The target is a phosphoribosyltransferase domain-containing protein from an Oscillospiraceae bacterium.

Target sequence: MITLINRVSLYDFFRTAASAIAPNRCPFCGRIIAAEKFYCESCPEFLPFITKPVSPPENVSRLYACCFYRQRARDAVLRLKYGNEFYSADAFALMISQKLKDVKADVIVPVPSSRKSVKSRGFTTAEVIGKRVGMRVGIPMIKALGANREKKEQKGLSAKKRIINAQNAFFVKEKSAVCGKRVILLDDVCTTGATLSAAAELLLKAGAADVAAAVFAKTVSCGEIDLTRKKYRLHG

Starting minibinder: MSRARRAFQRFVASYLRGEPLDDERREALRQKLRSFDEEDLNVLLDFLETMRGFNEESYRRYRRAIIELFREAQRERR

This is the structural model for those sequences.
């Protein structure tokens, strides 16, 4: 606990020092903000926060998600994936950490990617966010999953073929890292849940005691669309 | 502003710009690392990795040097 608090303070000191060269910007609107802040004061009021429990994908015991994947939340994810806006990962990690405040887990496992951007940058969005979440909640991140070589996506792939592709996308690097462990599987976005479900299945087969998942953003399901439309109208 | 804060600002600037670690900068960094334990080192390395996409070559160079200098600084510690 004390060591965790000291690590967060030292990390924040370094990121504040970086602001002299790389100005801190709100990940949701892009305006320049004070070095110690994670987002501007106004953007949270316009974010599509998820306030009710969401149904987890198959093989996942619980899904923790901060926002619906649209509007400013979607834009912030895209900036992190395709831009050099490193402060966005700190904001996502802060928000995910708040969702995980009382969650008991032993290890965070980031969803791997074989995308070209990973090869050119040397990291994935999930790895960047996951390391920061682990720092904030005191849970180590271990890259226990590897990605198989990514094939080019073919036009018109059926939903069945997409599920099969996801099931073949990963392999377990180190069974001993997850055997008997309560795992938080971490990614930036959950869409159909196929990726999380496939990764969770492998971790369970490797002996994980439980696999929950945490993401910054989740796309809206058909049933959730009806519930979320009513909620957003009340905020308006 | 404290001298330590200004020294870290210069370190962060050098890292982001990809400046070489000459002997003077290596010695200054080694002195700072004397006060670090392994957890402090891990936080520094995590920060470098956070900014890795800003300058990948600088990340590889600085990561290697920091680990080497940390080991040297710890062997000299009493």
């Amino acid at each position: 606990m004390i060591t965790l608090i000291n690590r967060v303070s030292l990390y924040d000191f370094f990121r504040t020092a970086a602001s002299a060269i790389a100005p801190n910007r709100c990940p949701f609107c892009g305006r320049i903000i004070a070095a110690e802040k994670f987002y501007c004061e106004s953007c949270p009021e316009f974010l599509p926060f998820i306030t009710k429990p969401v149904s987890p994908p198959e093989n996942v015991s619980r899904l923790y998600a901060c926002c619906f994947y649209r509007q400013r939340a979607r834009d912030a994810v895209l900036r992190l994936k395709y831009g050099n806006e490193f402060y966005s990962a700190d904001a996502f990690a802060l928000m995910i950490s708040q969702k995980l405040k009382d969650v008991k887990a032993d290890v965070i496992v980031p969803v791997p990617s074989s995308r070209k951007s990973v090869k050119s940058r040397g990291f994935t969005t999930a790895e960047v966010i996951g390391k920061r979440v682990g720092m904030r909640v005191g849970i180590p991140m271990i890259k226990a999953l590897g990605a198989n070589r990514e094939k080019k996506e073919q036009k018109g792939l059926s939903a069945k073929k997409r599920i099969i592709n996801a099931q073949n996308a990963f392999f377990v690097k180190e069974k001993s890292a997850v055997c008997g462990k309560r795992v938080i599987l971490l990614d930036d976005v959950c869409t159909t849940g196929a990726t999380l479900s496939a990764a969770a299945e492998l971790l369970l087969k490797a002996g994980a005691a439980d696999v929950a998942a945490a993401v910054f953003a989740k796309t809206v399901s058909c049933g959730e669309i009806d519930l979320t439309r009513k909620k957003y109208r009340l905020h308006g | 502003m404290s001298r330590a804060r200004r020294a870290f600002q210069r370190f962060v600037a050098s890292y982001l710009r990809g400046e070489p670690l000459d002997d003077e900068r290596r010695e200054a960094l080694r002195q700072k690392l004397r006060s670090f334990d392994e957890e402090d080192l891990n936080v520094l390395l995590d920060f470098l990795e956070t900014m890795r996409g800003f300058n990948e070559e600088s990340y590889r160079r600085y990561r290697r040097a920091i680990i080497e200098l940390f080991r040297e600084a710890q062997r000299e510690r009493r």

All structures and outcomes below are model predictions, and none has been tested experimentally.

## Variant 1

With Val43→Ala + Gly53→Ala, the binder is predicted to bind more weakly than the running best, here the starting design. Val43, in binder helix 3, rests against target Arg7, Leu10, Tyr11 and Phe14, while Gly53 only grazes target Asn84 and Phe123. The variant has no reliable placement. Alanine may underfill the greasy patch around position 43, though either replacement could be responsible.

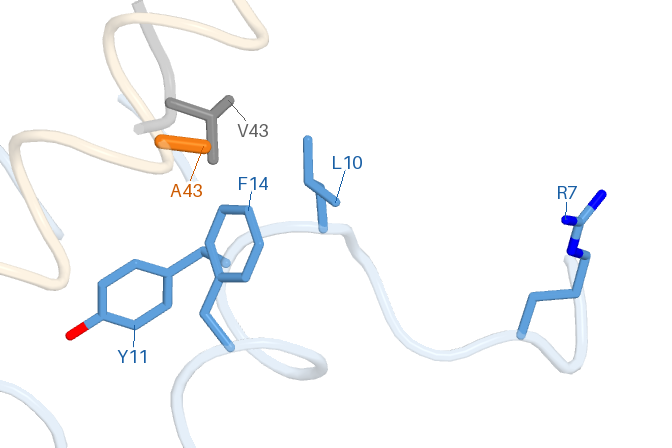
Val43→Ala near target Arg7, Leu10, Tyr11 and Phe14, with the old side chain gray, the new one orange and target residues blue. Here and below, any dashes link polar atoms that lie close in one sampled model; the text follows the consensus of the predictions, so the two can differ.

## Variant 2

Should Glu39→Asp + Phe47→Leu be made, predicted recognition of the target deteriorates. In helix 3, Glu39 forms a salt bridge with target Arg7, and Phe47 lies against target Tyr11, Phe14 and Ala18. The model cannot dock the variant with confidence. A shorter acid and a missing aromatic ring are both plausible causes.

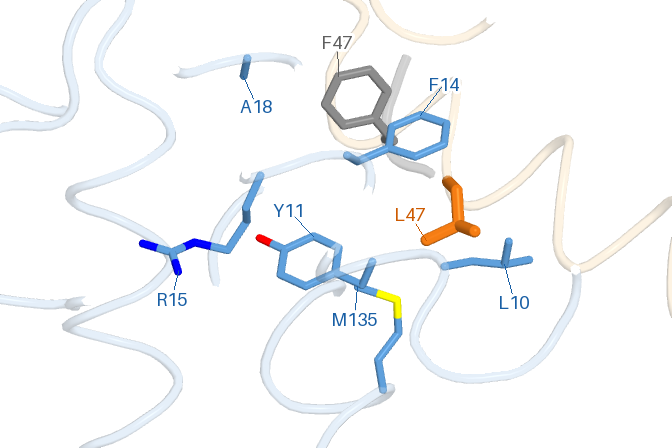
Phe47→Leu near target Tyr11, Phe14, Arg15 and Ala18.

## Variant 3

When Phe8→Tyr + Val43→Ile go into the binder, predicted affinity roughly holds. Tyr8, in helix 1, keeps the old ring's contacts with target Phe13 and Phe14. Ile43 still meets target Arg7, Leu10 and Tyr11, though no longer Phe14. Preserving an aromatic ring and a branched hydrophobic side chain seems tolerated, but the starting design remains the running best.

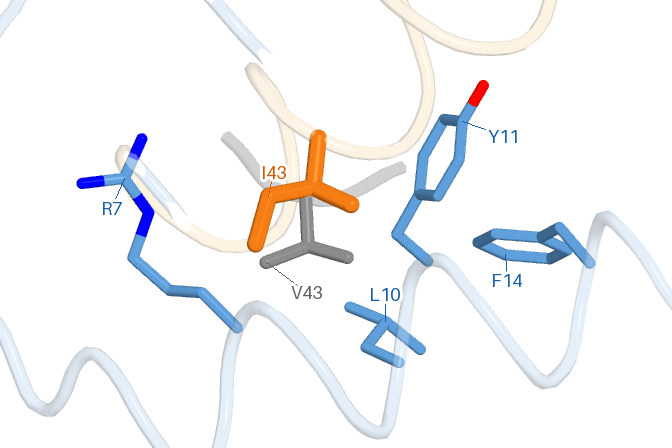
Val43→Ile near target Arg7, Leu10, Tyr11 and Phe14.

## Variant 4

If the binder undergoes Phe47→His, the complex is expected to form less readily. The phenylalanine's packing against target Tyr11, Phe14 and Ala18 gives way to an uncertain binding mode. This lone replacement shows that position 47 matters: histidine is probably too small and polar for that largely hydrophobic surface.

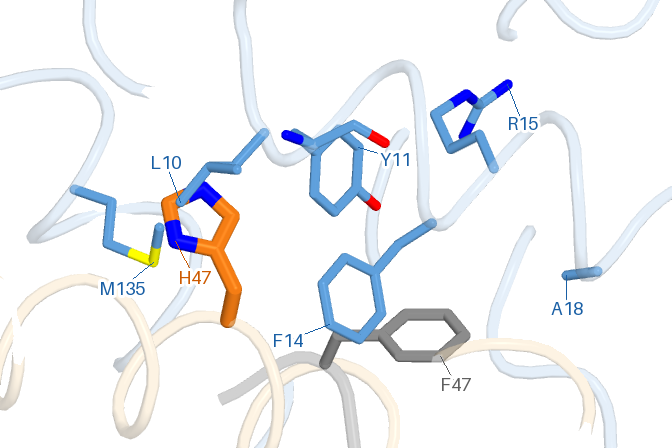
Phe47→His near target Tyr11, Phe14, Arg15 and Ala18.

## Variant 5

For Arg17→Ile + Val43→Asn, predicted binding is sharply down. Binder Arg17, in helix 1, only brushes target Ile21, whereas Val43 is well surrounded. No dependable complex emerges. The likelier culprit is the polar amide placed against target Leu10 and Phe14, although the pairing leaves that unproven.

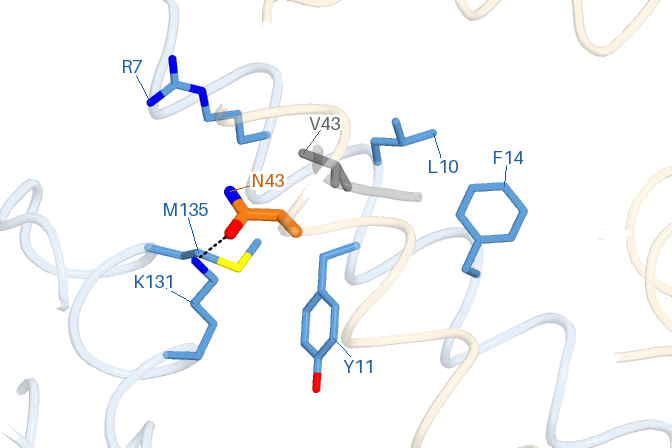
Val43→Asn near target Arg7, Leu10, Tyr11 and Phe14.

## Variant 6

Given Asn42→Glu, the model expects improved binding. Asn42, in helix 3, has no stable partner, but the longer, negatively charged glutamate forms a salt bridge with target Arg7. That pairing probably explains the gain, and binder Val12 also picks up target Ile21. This variant becomes the running best.

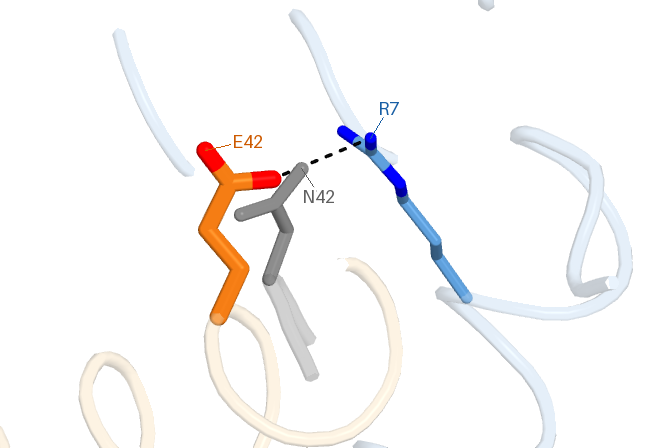
Asn42→Glu beside target Arg7.

## Variant 7

Carrying Arg5→Lys + Val12→Asp, the binder is predicted to bind far more weakly than the running best. In helix 1, Arg5 leans on target Phe13 and Ala17, and Val12 on target Ala18 and Ile21. The variant's position on the target is unresolved. Lysine keeps a long, positive side chain, so suspicion falls mainly on the aspartate, which brings charge to a nonpolar patch.

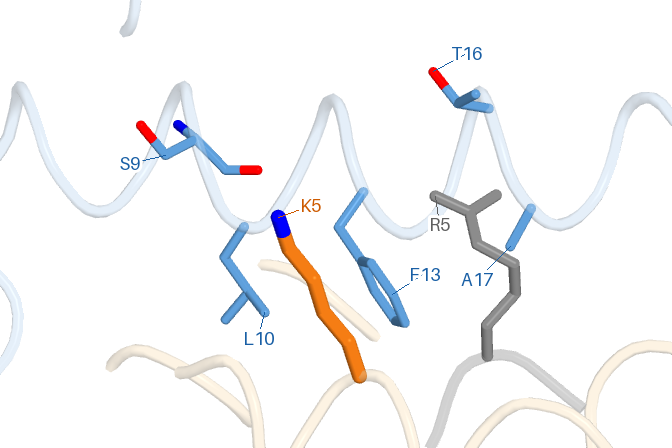
Arg5→Lys, overlaid on the earlier design's pose, near target Phe13 and Ala17.

## Variant 8

Should Glu39→Met + Met51→Phe be made, modelled recognition worsens. Binder Glu39 now only skims target Thr3 and Arg7, and methionine settles against Arg7. Position 51, in helix 3, trades target Phe86 for Ala18 and Ala22. Binder Thr50 loses its packing with target Arg132, and binder Phe54 with target Asn84. The bulky new ring may disturb its neighbors, but its effect is not isolated.

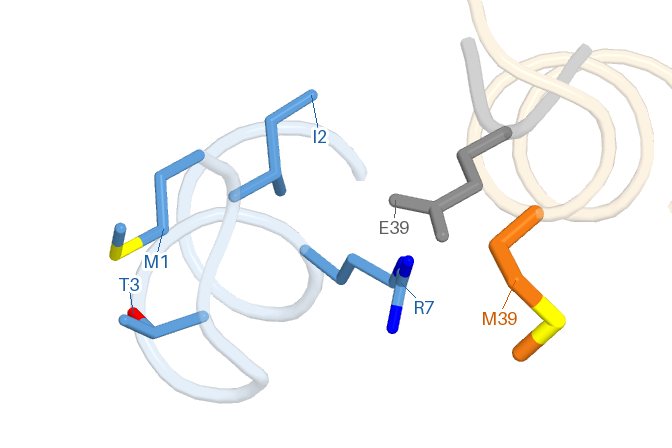
Glu39→Met near target Ile2, Thr3 and Arg7.

## Variant 9

With Leu16→Ile + Asp40→Asn in the binder, predicted affinity rises. Leu16, in helix 1, is only loosely near target Ile21 and Ala22, while isoleucine sits against Ala22. Asn40, in helix 3, keeps the contact with target Leu10 and removes a charge beside it. Either could help.

Elsewhere, binder Asp46 gains a backbone hydrogen bond to target Arg132, and binder Arg52 and Phe54 reach target Phe86 and Ala22, respectively. Packing with target Ala17, Arg132 and Asn84 is lost by binder Phe8, Thr50 and Phe54, in that order. Both replacements are carried forward.

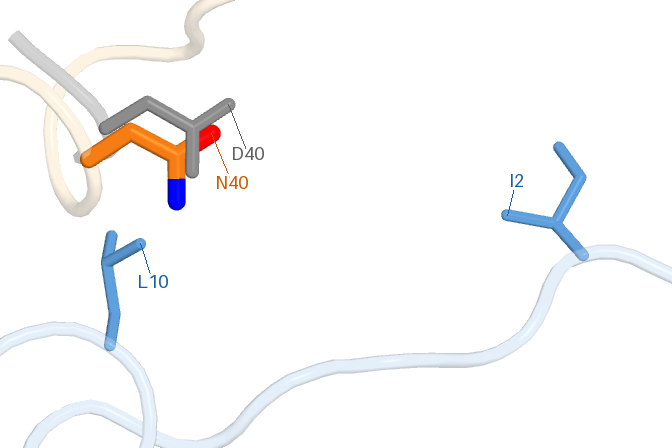
Asp40→Asn near target Ile2 and Leu10.

## Variant 10

If the binder undergoes Phe47→Tyr + Phe54→Tyr, the complex is predicted to form more readily. Both helix 3 rings keep their target partners: Tyr11, Phe14, Arg15 and Ala18 for position 47, and Ala22 for position 54. Binder Gln9 loses its packing with target Ala17. These contacts do not explain the gain, though tyrosine, unlike leucine or histidine, preserves the six-membered ring at position 47. Both tyrosines join the running best.

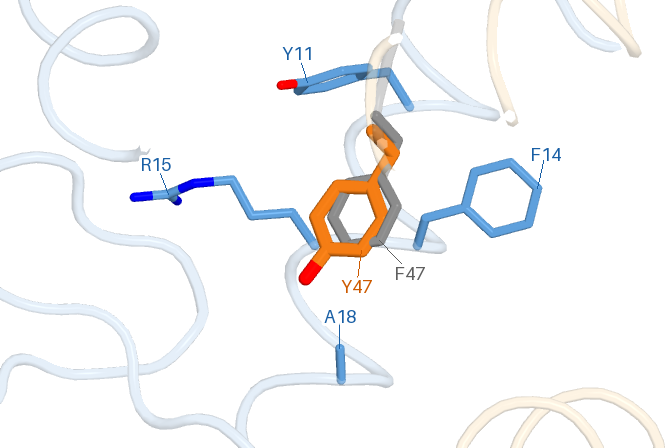
Phe47→Tyr near target Tyr11, Phe14, Arg15 and Ala18.

## Variant 11

The prediction for Glu49→Leu + Tyr54→Asn is that binding is steeply down. Position 49, in helix 3, exchanges salt bridges with target Lys131 and Arg132 for contact with Phe123. Position 54 leaves target Ala22 and scarcely reaches Asn84. Binder Arg5, Val12 and Tyr47 also lose some packing. New hydrogen bonds from binder Thr50 to target Tyr11 and Arg132, and contact between binder Phe8 and target Ala17, apparently cannot offset the missing charge and ring.

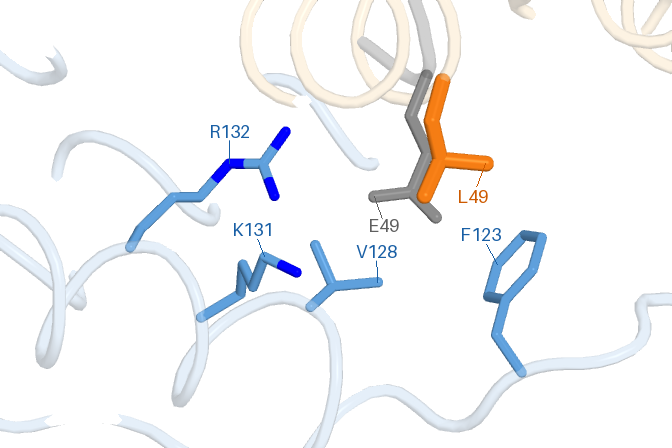
Glu49→Leu near target Phe123, Val128, Lys131 and Arg132.

## Variant 12

Given Glu24→Asp + Asp46→Ile, the model expects better binding. Position 24, in helix 2, has no lasting target contact either way. Position 46, in helix 3, gives up its salt bridge with target Lys131 but keeps its backbone hydrogen bond to Arg132, and now nestles among target Tyr11, Lys131, Arg132 and Met135.

Binder Val43 also reaches target Met135, binder Glu49 meets target Phe86, and binder Thr50 hydrogen-bonds to target Tyr11. The likely source of the gain is isoleucine covering nonpolar surface, including the hydrocarbon stems of lysine and arginine. Both replacements are kept.

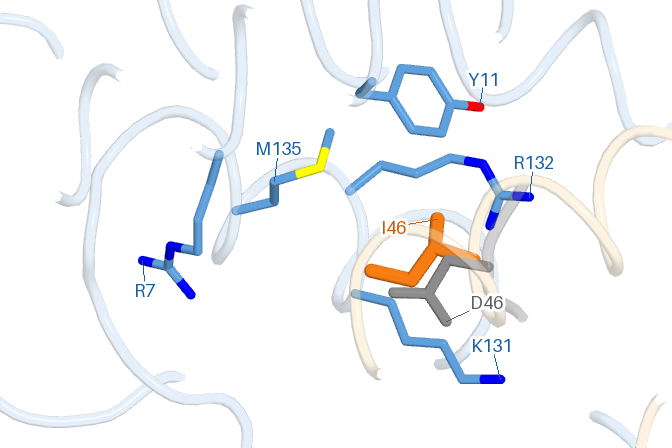
Asp46→Ile near target Tyr11, Lys131, Arg132 and Met135.

## Variant 13

With Phe8→Asp + Glu49→Gly, the binder is predicted to bind much more weakly than the running best. Binder Phe8 lies against target Phe14, and binder Glu49 touches target Phe86 while pairing with Lys131 and Arg132. Without those side chains, no convincing docking is found. Either loss could be costly, and glycine may also loosen helix 3.

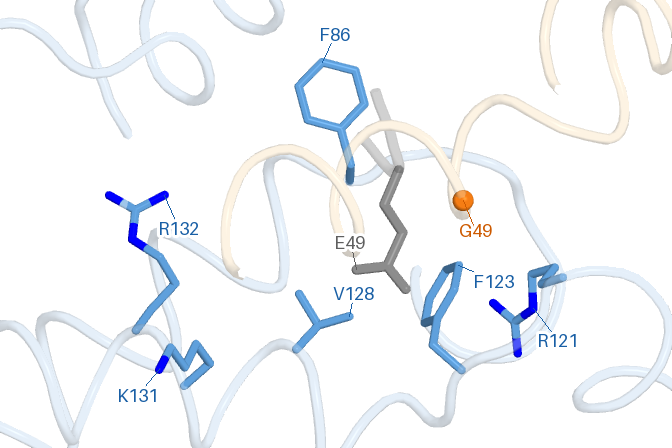
Glu49→Gly near target Phe86, Lys131 and Arg132.

## Variant 14

Should Arg3→Glu be made, predicted recognition continues about unaltered. Neither side chain at this helix 1 position engages the target consistently, which probably explains why reversing the charge matters so little. The running best keeps arginine.

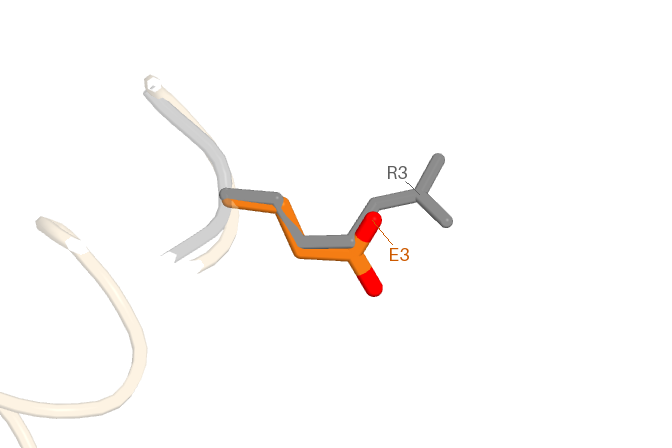
Arg3→Glu, with no target residue close enough to be drawn.

## Variant 15

When Val43→Asp + Thr50→Ser enter the binder, predicted affinity falls heavily. The binder shifts, and Asp43 hydrogen-bonds to the backbone of target Leu10 and Tyr11 and pairs with Lys131, but loses packing with Arg7, Phe14 and Met135. Ser50 touches target Phe86, giving up threonine's hydrogen bonds to Tyr11 and Arg132 and its contact with Tyr87. Binder Ile46 moves from target Lys131 and Arg132 to Phe123. The new polar contacts seem a poor exchange for the original fit.

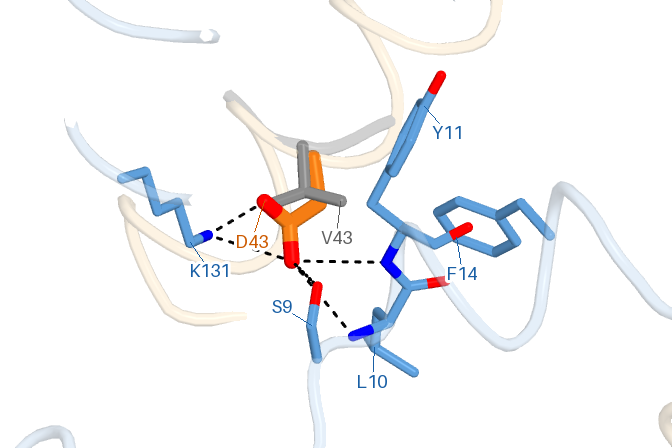
Val43→Asp, with the old binder overlaid on the new pose, near target Leu10, Tyr11, Phe14 and Lys131.

## Variant 16

If the binder undergoes Leu44→Phe + Tyr47→Asn, the complex is expected to form far less readily. Leu44, in helix 3, and Tyr47 both press on target Phe14, and the variant cannot be placed reliably. Losing the large ring at position 47 fits the earlier results with leucine and histidine, while phenylalanine at 44 may add crowding.

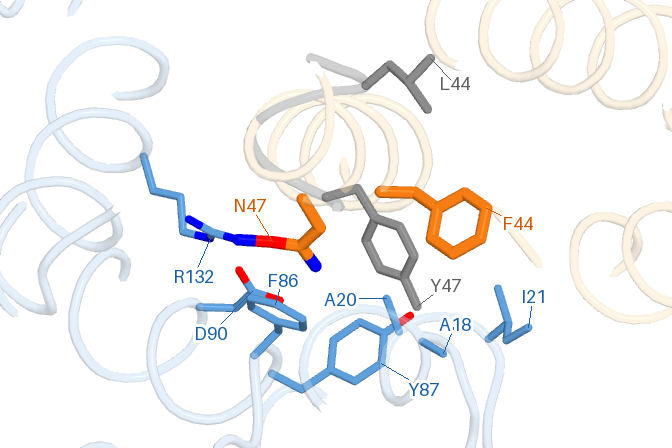
Leu44→Phe + Tyr47→Asn, shown with target Ala18, Ile21, Phe86, Tyr87 and Arg132.

## Variant 17

For Leu44→Lys + Thr50→Lys, computed binding is far down. Binder Leu44 covers target Phe14, and binder Thr50 hydrogen-bonds to target Tyr11 and Arg132. The model settles on no trustworthy arrangement. One lysine would put charge on a hydrophobic contact and the other would crowd the positive Arg132, so either may be at fault.

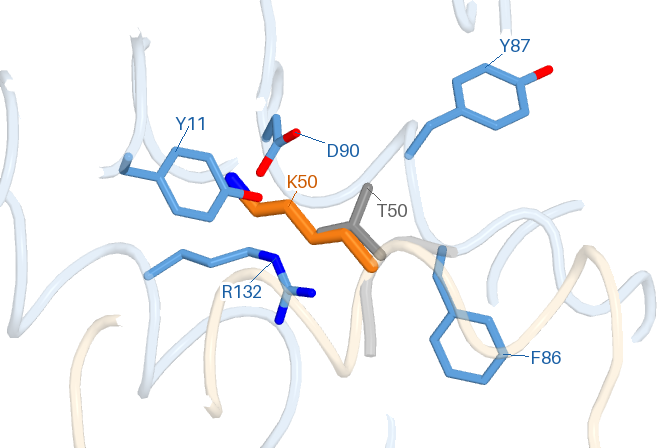
Thr50→Lys, overlaid on the earlier design's pose, near target Tyr11, Tyr87 and Arg132.

## The best design

Variant 12 is the overall best, with a confidently modelled interface and far stronger predicted binding than the start. It carries Leu16→Ile + Glu24→Asp + Asp40→Asn + Asn42→Glu + Asp46→Ile + Phe47→Tyr + Phe54→Tyr.

Final sequence: MSRARRAFQRFVASYIRGEPLDDDRREALRQKLRSFDEENLEVLLIYLETMRGYNEESYRRYRRAIIELFREAQRERR

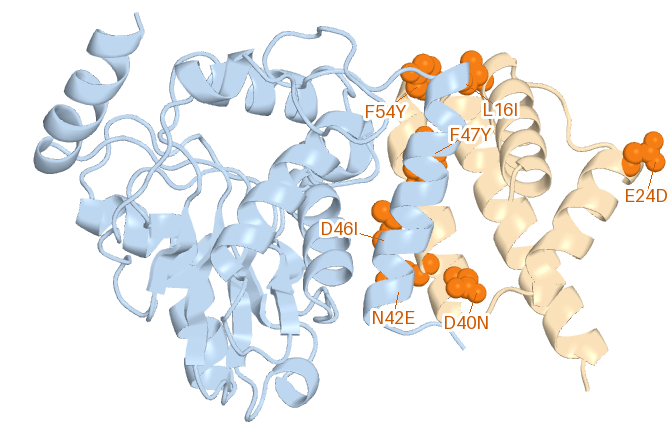
The final complex, with the target pale blue, the binder pale orange and side chains that differ from the start as orange spheres.

## What the target wants

The predictions favor hydrophobic coverage of target Leu10, Tyr11, Phe14, Ala18 and Met135, chiefly from binder helix 3. That means valine or isoleucine at 43, leucine at 44, isoleucine at 46, and tyrosine or phenylalanine at 47. Helix 1 extends the coverage with an aromatic ring at 8 and valine at 12, while binder Tyr54 meets target Ala22.

Around this core, they favor an acid at binder position 49 for target Lys131 and Arg132, and threonine at 50 for hydrogen bonds to target Tyr11 and Arg132. Glutamate at 42 improves predicted binding by itself, although its salt bridge to target Arg7 is not evident in the final model.

They disfavor charged or small polar side chains in the hydrophobic core, smaller residues at 47, and losing the acid at 49. Most of this evidence comes from paired replacements, so it is firmest for Asn42→Glu and Phe47→His, which were evaluated alone.